# Substitutions in a nanobody modelled against a GIY-YIG domain protein

Target, a GIY-YIG domain-containing protein from unclassified Chloroflexota: MQFFVYILLNPDNRFYIGQTSDLQLRLQRHNEGKVISTKSRRPWKLVYSEQFDTRSEAISRERQLKRLKSKKALQALVAQ

Starting nanobody: QVQLVESGGGLVQAGGSLRLSCAASGRTSSIGIMGWFRQAPGKEREFVAAIILSTGTTYYADSVKGRFTISRDNAKNTVYLQMNSLKPEDTAVYYCAATNIDDDEVEVDDFQYWGQGTQVTVSS

The predicted pose of the binder on its target:
């Protein structure tokens, strides 16, 4: 089973960082308004992801990315 | 083992205000997020507002943003929904809901504790 850390971008250039085992379904749920934190700023576009073999690796990476307080650092990561 | 009890519903004229309360009891220390949903006749239950209890971070549905305010009283294990500038389309049964999840990844389907509902009717 594979796990993903992902970054979404909205039209106002806001980023959202999350973790999931199903990128396509999770993106769909964000844009259907099922995720309460992202509902009001739809639509969202998947702009970055990383894949992991375990959930705990993905969660650690998600926390690391969320600790970045710099939009510039996230923009640089996404541009790769 | 969490019980949620709503109060404060009723009949109000359009443009008016109501304040709903939801008191939690039982294993309240495990609750991460409390919120409000509503269901109008013939419609699906929809998300209204939520608050992360540890941080006070709030979220709102687009249809209520700017008119409704969710707040918490930690000492009473209670959340409130202040509803201002009410419209007939706000007419619904309002449900308090809670989940043990305490972060911004929570989905509407993650809410596992529910109150009995309280009727809000907004007349024109």
């Amino acid at each position: 089973m594979q796990f993903f850390v992902y970054i979404l971008l909205n039209p106002d250039n806001r980023f959202y960082i999350g973790q999931t085992s199903d990128l396509q379904l999770r993106l769909q749920r964000h844009n259907e308004g099922k995720v309460i934190s992202t509902k009001s700023r739809r639509p969202w576009k998947l702009v970055y992801s990383e894949q992991f073999d375990t959930r705990s690796e993905a969660i650690s990476r998600e926390r690391q990315l969320k600790r970045l307080k710099s939009k510039k650092a996230l923009q640089a990561l996404v541009a790769q | 083992q969490v019980q949620l009890v709503e109060s404060g519903g009723g009949l109000v004229q359009a443009g008016g205000s109501l304040r709903l309360s939801c008191a939690a009891s039982g294993r309240t220390s495990s609750i991460g997020i409390m919120g409000w949903f509503r269901q109008a006749p013939g419609k699906e239950r929809e998300f209204v507002a939520a608050i992360i209890l540890s941080t006070g971070t709030t979220y709102y549905a687009d249809s209520v943003k700017g008119r409704f305010t969710i707040s918490r009283d930690n000492a009473k294990n209670t959340v409130y929904l202040q509803m201002n500038s009410l419209k007939p389309e706000d007419t619904a049964v309002y449900y308090c809901a809670a989940t043990n999840i305490d972060d911004d990844e929570v989905e509407v389907d993650d809410f596992q504790y529910w109150g009995q509902g309280t009727q809000v009717t907004v007349s024109s």

The site comprised helical target residues R26, R29, I36, S37, K39, E62 and K66, strand residues Y16 and Q19, and loop residues K34, V35 and S40. Binder CDR3 residues 104 to 109 lay against this largely basic surface, while F47, Y59, D62 and K65 met the stretch from target I36 to S40. Numbering is sequential along each chain, rather than by an antibody scheme.

All structures and effects are computational, with a prediction standing in for an assay. Each mutant was built from and compared with the baseline, the best design up to that point. Substitutions always refer to the binder.

## 1. E107->Y

Binder E107 formed salt bridges with target R26 and R29 and packed against R29, K34 and V35. With tyrosine there, the modelled interaction became much weaker, and no reliable pose emerged. A bulky, neutral ring probably could not replace a carboxylate shared between two arginines.

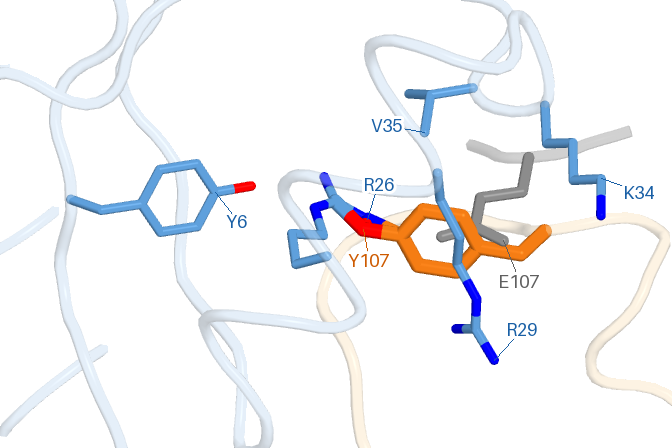
E107->Y near target R26, R29, K34 and V35, with the old side chain in gray, the new one in orange and target residues in blue. Each close-up shows one of several predicted models, with close polar atoms joined by dashes; the text follows the consensus of the predictions, so the two can differ.

## 2. D104->S, E107->G, D109->L

Binder D104 formed a salt bridge with target K66 and hydrogen-bonded through its backbone to Y16 and S37. E107 paired with both target arginines, and D109 with R29. Computed binding fell sharply, leaving the binder's placement uncertain. Removing three negative charges from a loop facing basic residues was the likely cause, although their separate shares were unknown.

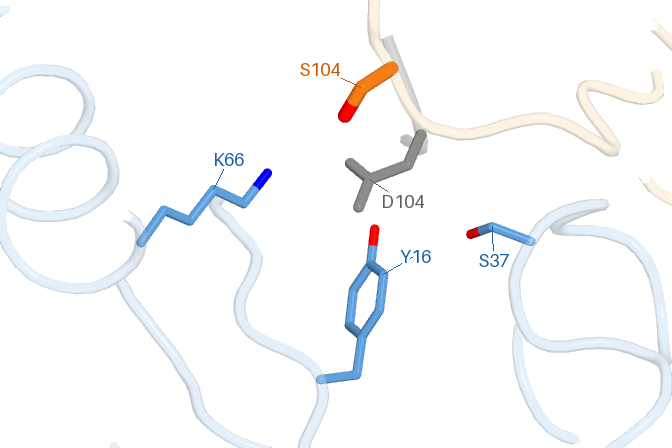
D104->S, overlaid on the earlier pose, with target Y16, S37 and K66.

## 3. Y59->A, E107->Q, V108->I

Binder Y59 in CDR2 rested on target I36 and S37, and E107 bridged R26 and R29. V108 packed against target K34 and shared a backbone hydrogen bond with it. The mutant came out far behind in the prediction and could not be docked with confidence. Loss of the ring or the charge may have been responsible, but no substitution could be judged individually.

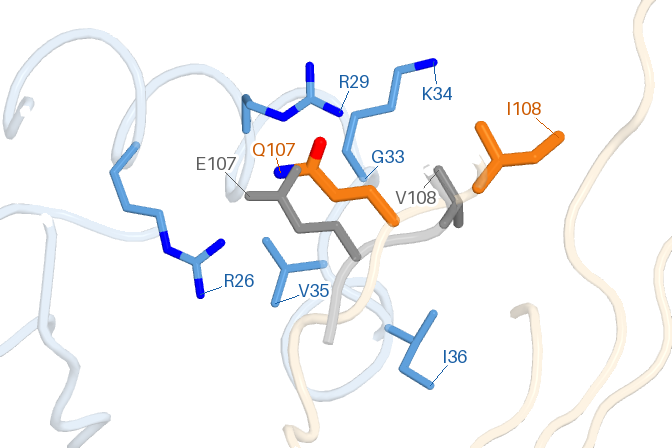
E107->Q and V108->I, overlaid on the earlier pose, with target R26, R29, K34 and I36.

## 4. Y59->M, D104->L, D109->Y

These substitutions replaced the ring on target I36 and S37 and the aspartates paired with target K66 and R29. The combination was computed to be highly unfavorable and gave no dependable complex. Binder E107 was still present, which suggested that it could not hold the interface once these other contacts were altered.

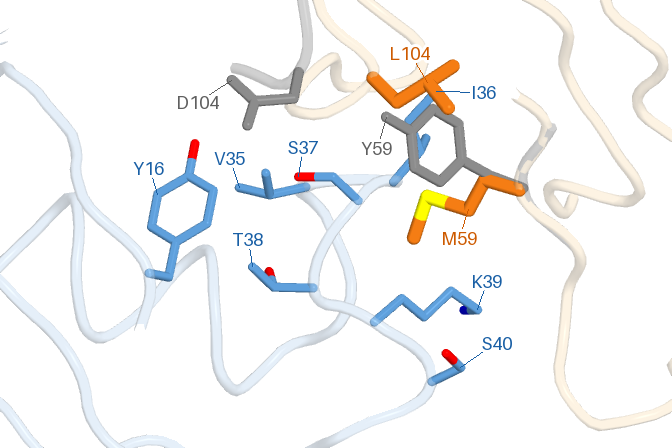
D104->L and Y59->M, overlaid on the earlier pose, with target Y16, I36 and S37.

## 5. Y59->H, E105->R, V106->Y

Binder E105 hydrogen-bonded to the backbone of target Q19 and, through its own backbone, to R26. It also paired with target K66 but lay near the like-charged E62. V106 made backbone and packing contacts with target I36, which Y59 also touched. The set was predicted to be very harmful, and the pose was unresolved. Arginine may have been repelled by nearby basic residues, or tyrosine may have crowded the backbone pairing.

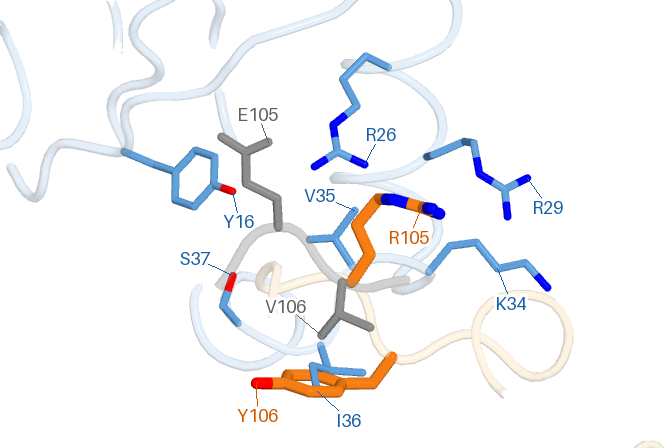
E105->R and V106->Y, overlaid on the earlier pose, with target Y16, R26, V35 and I36.

## 6. Y59->F, E105->T, E107->I

This mutant removed the hydroxyl from the ring on target I36 and S37, along with the glutamates facing target K66 and the R26/R29 pair. Computed binding dropped steeply, with no trustworthy pose. The lost salt bridges offered a plausible explanation, and the effect of phenylalanine could not be separated from them.

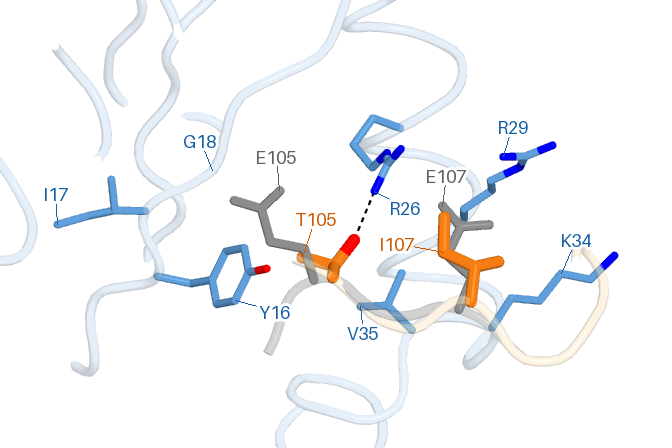
E105->T and E107->I with target Y16, R26, R29 and V35.

## 7. V108->I

Binder V108, which packed against target K34 and paired with its backbone, was lengthened by one carbon. The modelled interaction became much stronger, and the mutant became the baseline. I108 kept both contacts and also reached target I36. The larger branched side chain probably fitted the nonpolar surface there better, a benefit that may have been masked in mutant 3.

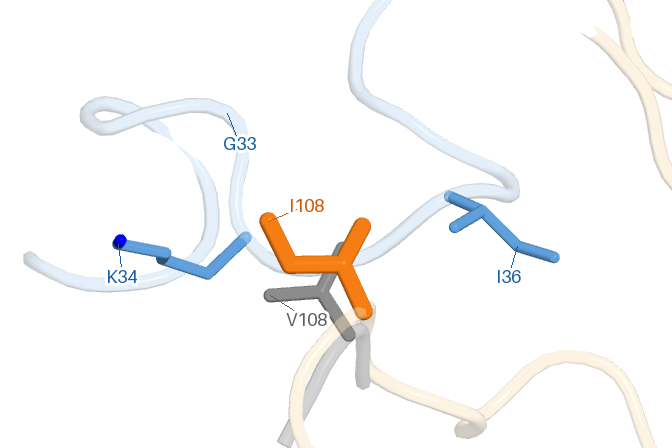
V108->I with target G33, K34 and I36.

## 8. I33->T

Binder I33 in CDR1 had no persistent contact with the target. Threonine at this position was computed to be strongly unfavorable. It made no persistent contact either, so the interface contacts did not explain the loss. An indirect effect on the binder's loops was possible.

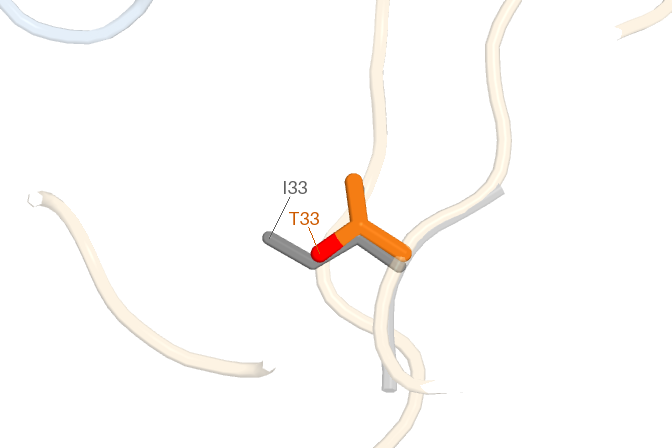
I33->T, with no target residue close enough to be drawn.

## 9. Y59->F, E105->P, I108->S

Binder Y59 lay on target I36 and S37, E105 hydrogen-bonded to Q19 and R26, and I108 packed against K34 and I36. The prediction put this mutant far behind, without a settled binding mode. Proline restricts the backbone and serine offers little nonpolar surface, so either could have disturbed the CDR3 fit.

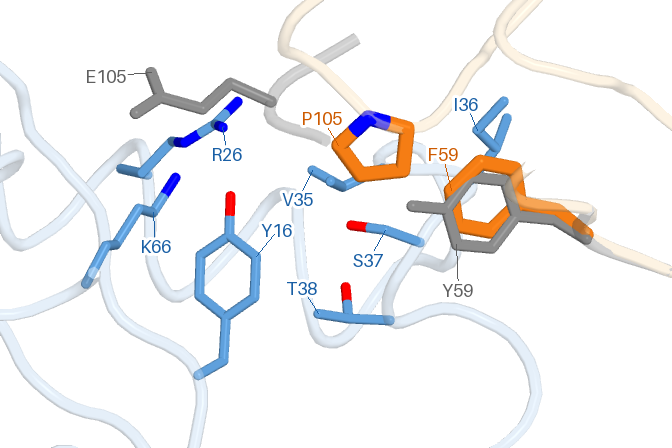
E105->P and Y59->F, overlaid on the earlier pose, with target Y16, R26, I36 and S37.

## 10. T55->S, E105->Q, Q112->K

Binder T55 and Q112 had no lasting target contacts, whereas E105 bonded to target Q19 and R26 while sitting near E62. Computed binding went up, and all three substitutions were carried forward. Q105 kept both hydrogen bonds and added one to target E62, while S55 and K112 remained out of contact. Exchanging a charge repulsion for a hydrogen bond was the likeliest reason, though E105->Q was not tested alone.

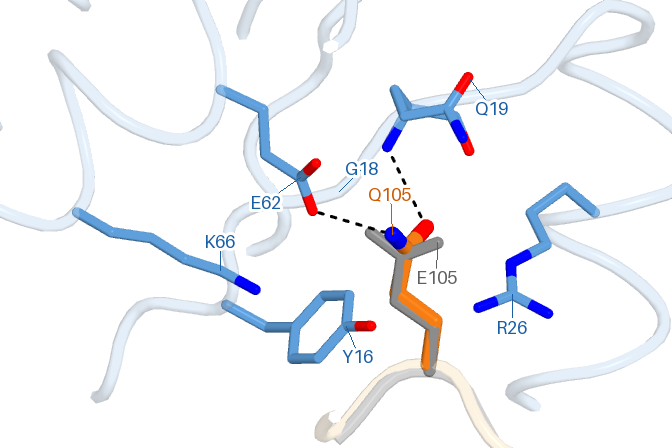
E105->Q with target Q19, R26, E62 and K66.

## 11. Q105->I, I108->V, F111->Q

Binder Q105 hydrogen-bonded to target Q19, R26 and E62. I108 touched target K34 and I36, and in this baseline F111 also packed against I36. Together the substitutions were predicted to be very harmful, and no convincing pose was found. Isoleucine cannot form side-chain hydrogen bonds, and the other two changes reduced the nonpolar surface available to I36, so both effects may have contributed.

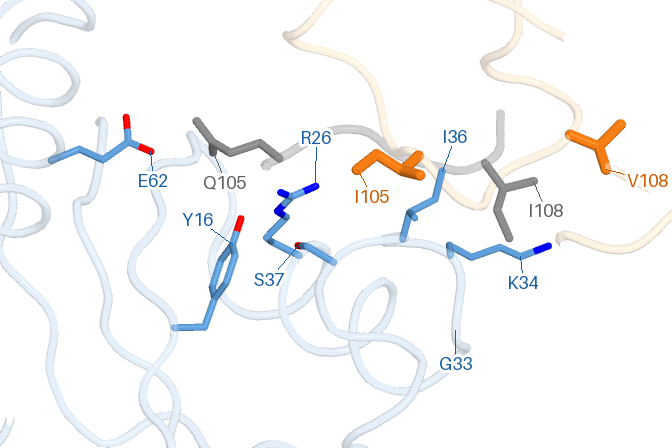
Q105->I and I108->V, overlaid on the earlier pose, with target R26, K34, I36 and E62.

## 12. Y59->D

Aspartate replaced the binder tyrosine lying against target I36 and S37. The modelled interaction weakened greatly, and the binder could no longer be placed reliably. A short, charged side chain was probably a poor partner for nonpolar I36, despite the basic residues elsewhere in the site.

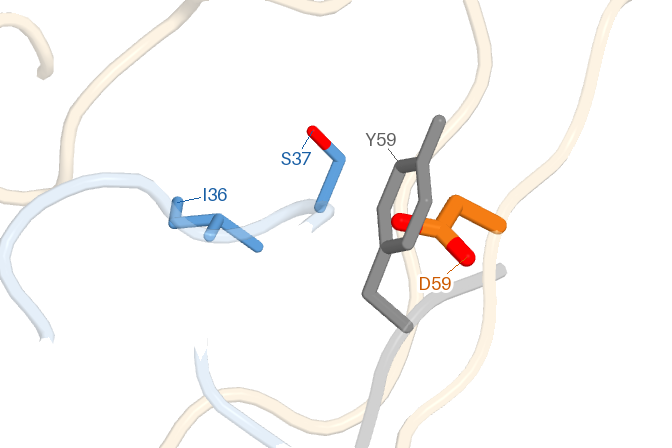
Y59->D with target I36 and S37.

## 13. Y59->I

The same ring on target I36 and S37 was exchanged for a branched aliphatic side chain. This mutant came out far behind in the prediction, although I59 still touched both residues. Binder Q105 gained a hydrogen bond to target Y6, but D104 lost its backbone bond to Y16 and I108 its packing against K34. Hydrophobicity alone thus seemed insufficient, and tyrosine's shape may have helped seat the whole binder.

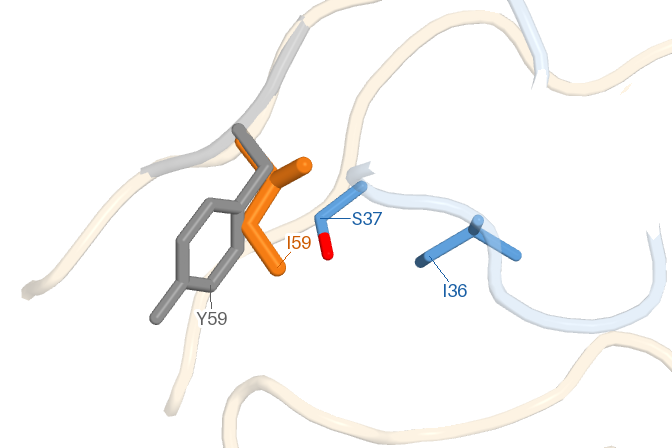
Y59->I with target I36 and S37, the earlier binder overlaid on the new pose.

## 14. Q105->Y, E107->D, I108->E

Binder Q105 bonded to target Q19, R26 and E62, E107 bridged R26 and R29, and I108 packed against K34 and I36. Computed binding went down markedly. Y105 packed against target R26, H30 and V35 but made none of the earlier hydrogen bonds, and the shorter D107 kept only the R29 salt bridge. E108 gained a salt bridge to target K39, while binder D62 and K65 lost contact with S40. The new contacts apparently did not make up for the lost polar network.

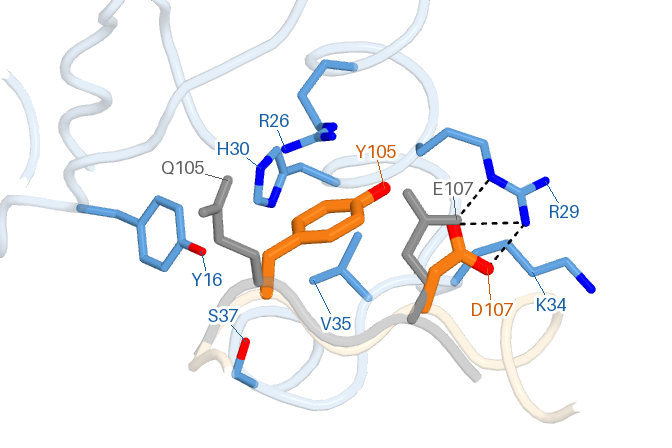
Q105->Y and E107->D with target R26, R29, H30 and V35.

## 15. V106->A

Binder V106 packed against target I36 and shared a backbone hydrogen bond with it. Alanine was predicted to be helpful and entered the baseline. The backbone bond remained, but neither A106 nor I108 now packed against I36. The contacts did not account for the gain, although a smaller side chain may have let the loop settle more easily.

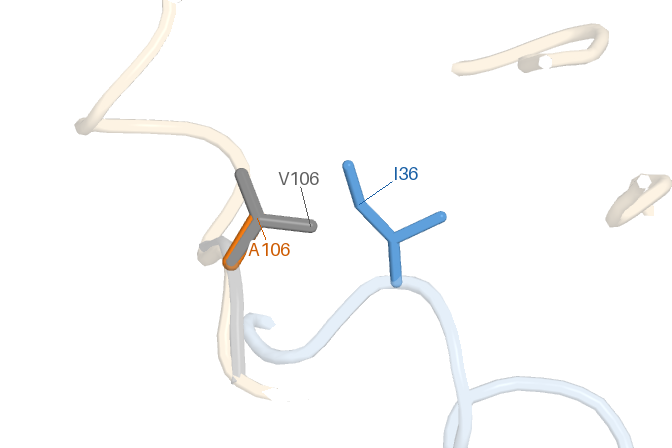
V106->A with target I36.

## 16. A106->V, I108->V, K112->Q

Three positions reverted to their starting residues. Binder A106 paired with the backbone of target I36, I108 made backbone and packing contacts with K34, and K112 had no regular partner. The modelled interaction became weaker, even though both valines packed against I36 and kept the backbone bonds. This agreed with mutants 7 and 15 and suggested that fit mattered more than simply touching I36. The role of position 112 remained unresolved.

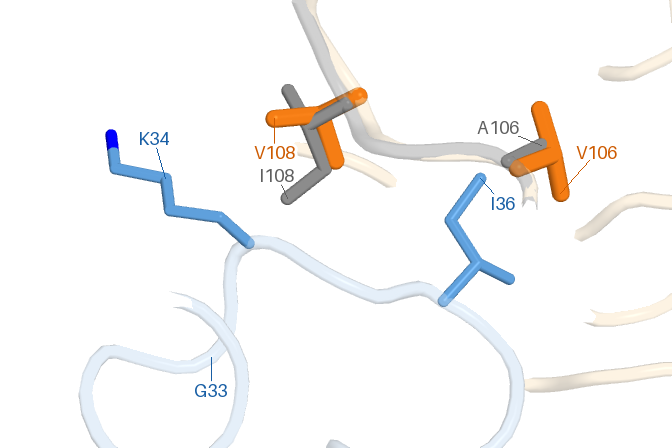
I108->V and A106->V with target G33, K34 and I36.

## 17. A50->M

Binder A50 in CDR2 only grazed target I36. Methionine was computed to be highly unfavorable. M50 packed against I36, and binder D104 gained a hydrogen bond to target Y16. However, binder F47 lost contact with target K39, Y59 with I36, and D62 with S40. The longer side chain probably displaced its neighbors from the target.

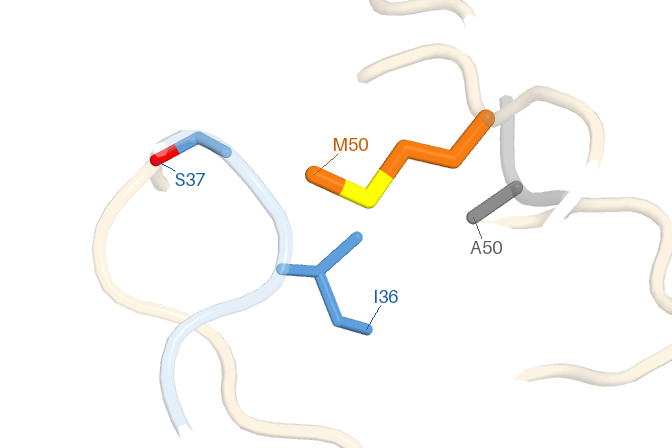
A50->M with target I36 and S37.

## Final design and what the predictions favored

Mutant 15 was the best design overall, combining T55->S, E105->Q, V106->A, V108->I and Q112->K. It came out far ahead of the starting nanobody in the prediction, with a confidently modelled interface.

Final sequence: QVQLVESGGGLVQAGGSLRLSCAASGRTSSIGIMGWFRQAPGKEREFVAAIILSSGTTYYADSVKGRFTISRDNAKNTVYLQMNSLKPEDTAVYYCAATNIDDDQAEIDDFKYWGQGTQVTVSS

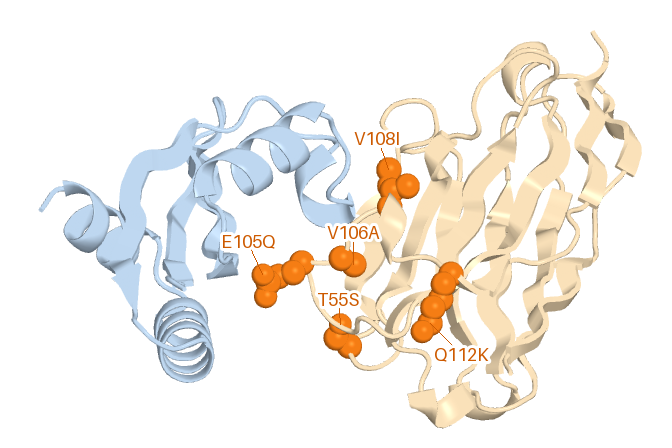
The final complex, with the target in pale blue, the binder in pale orange and side chains that differ from the start as orange spheres.

The predictions favored a CDR3 that paired its backbone with target K34 and I36 and placed acidic side chains against basic ones. Glutamate at binder 107, long enough to bridge target R26 and R29, had the clearest support. D104 and D109 paired with target K66 and R29, though they were changed only in combinations. At binder 105, beside target E62, the models appeared to prefer neutral, hydrogen-bonding glutamine.

Around target I36, they favored isoleucine at binder 108, small alanines at 106 and 50, and tyrosine at 59, with F47 and F111 supplying further aromatic packing. They disfavored removing the salt-bridging acids, replacing Y59 with aspartate or isoleucine, adding bulk at 50, and putting threonine at binder 33, even though that position made no steady contact with the target.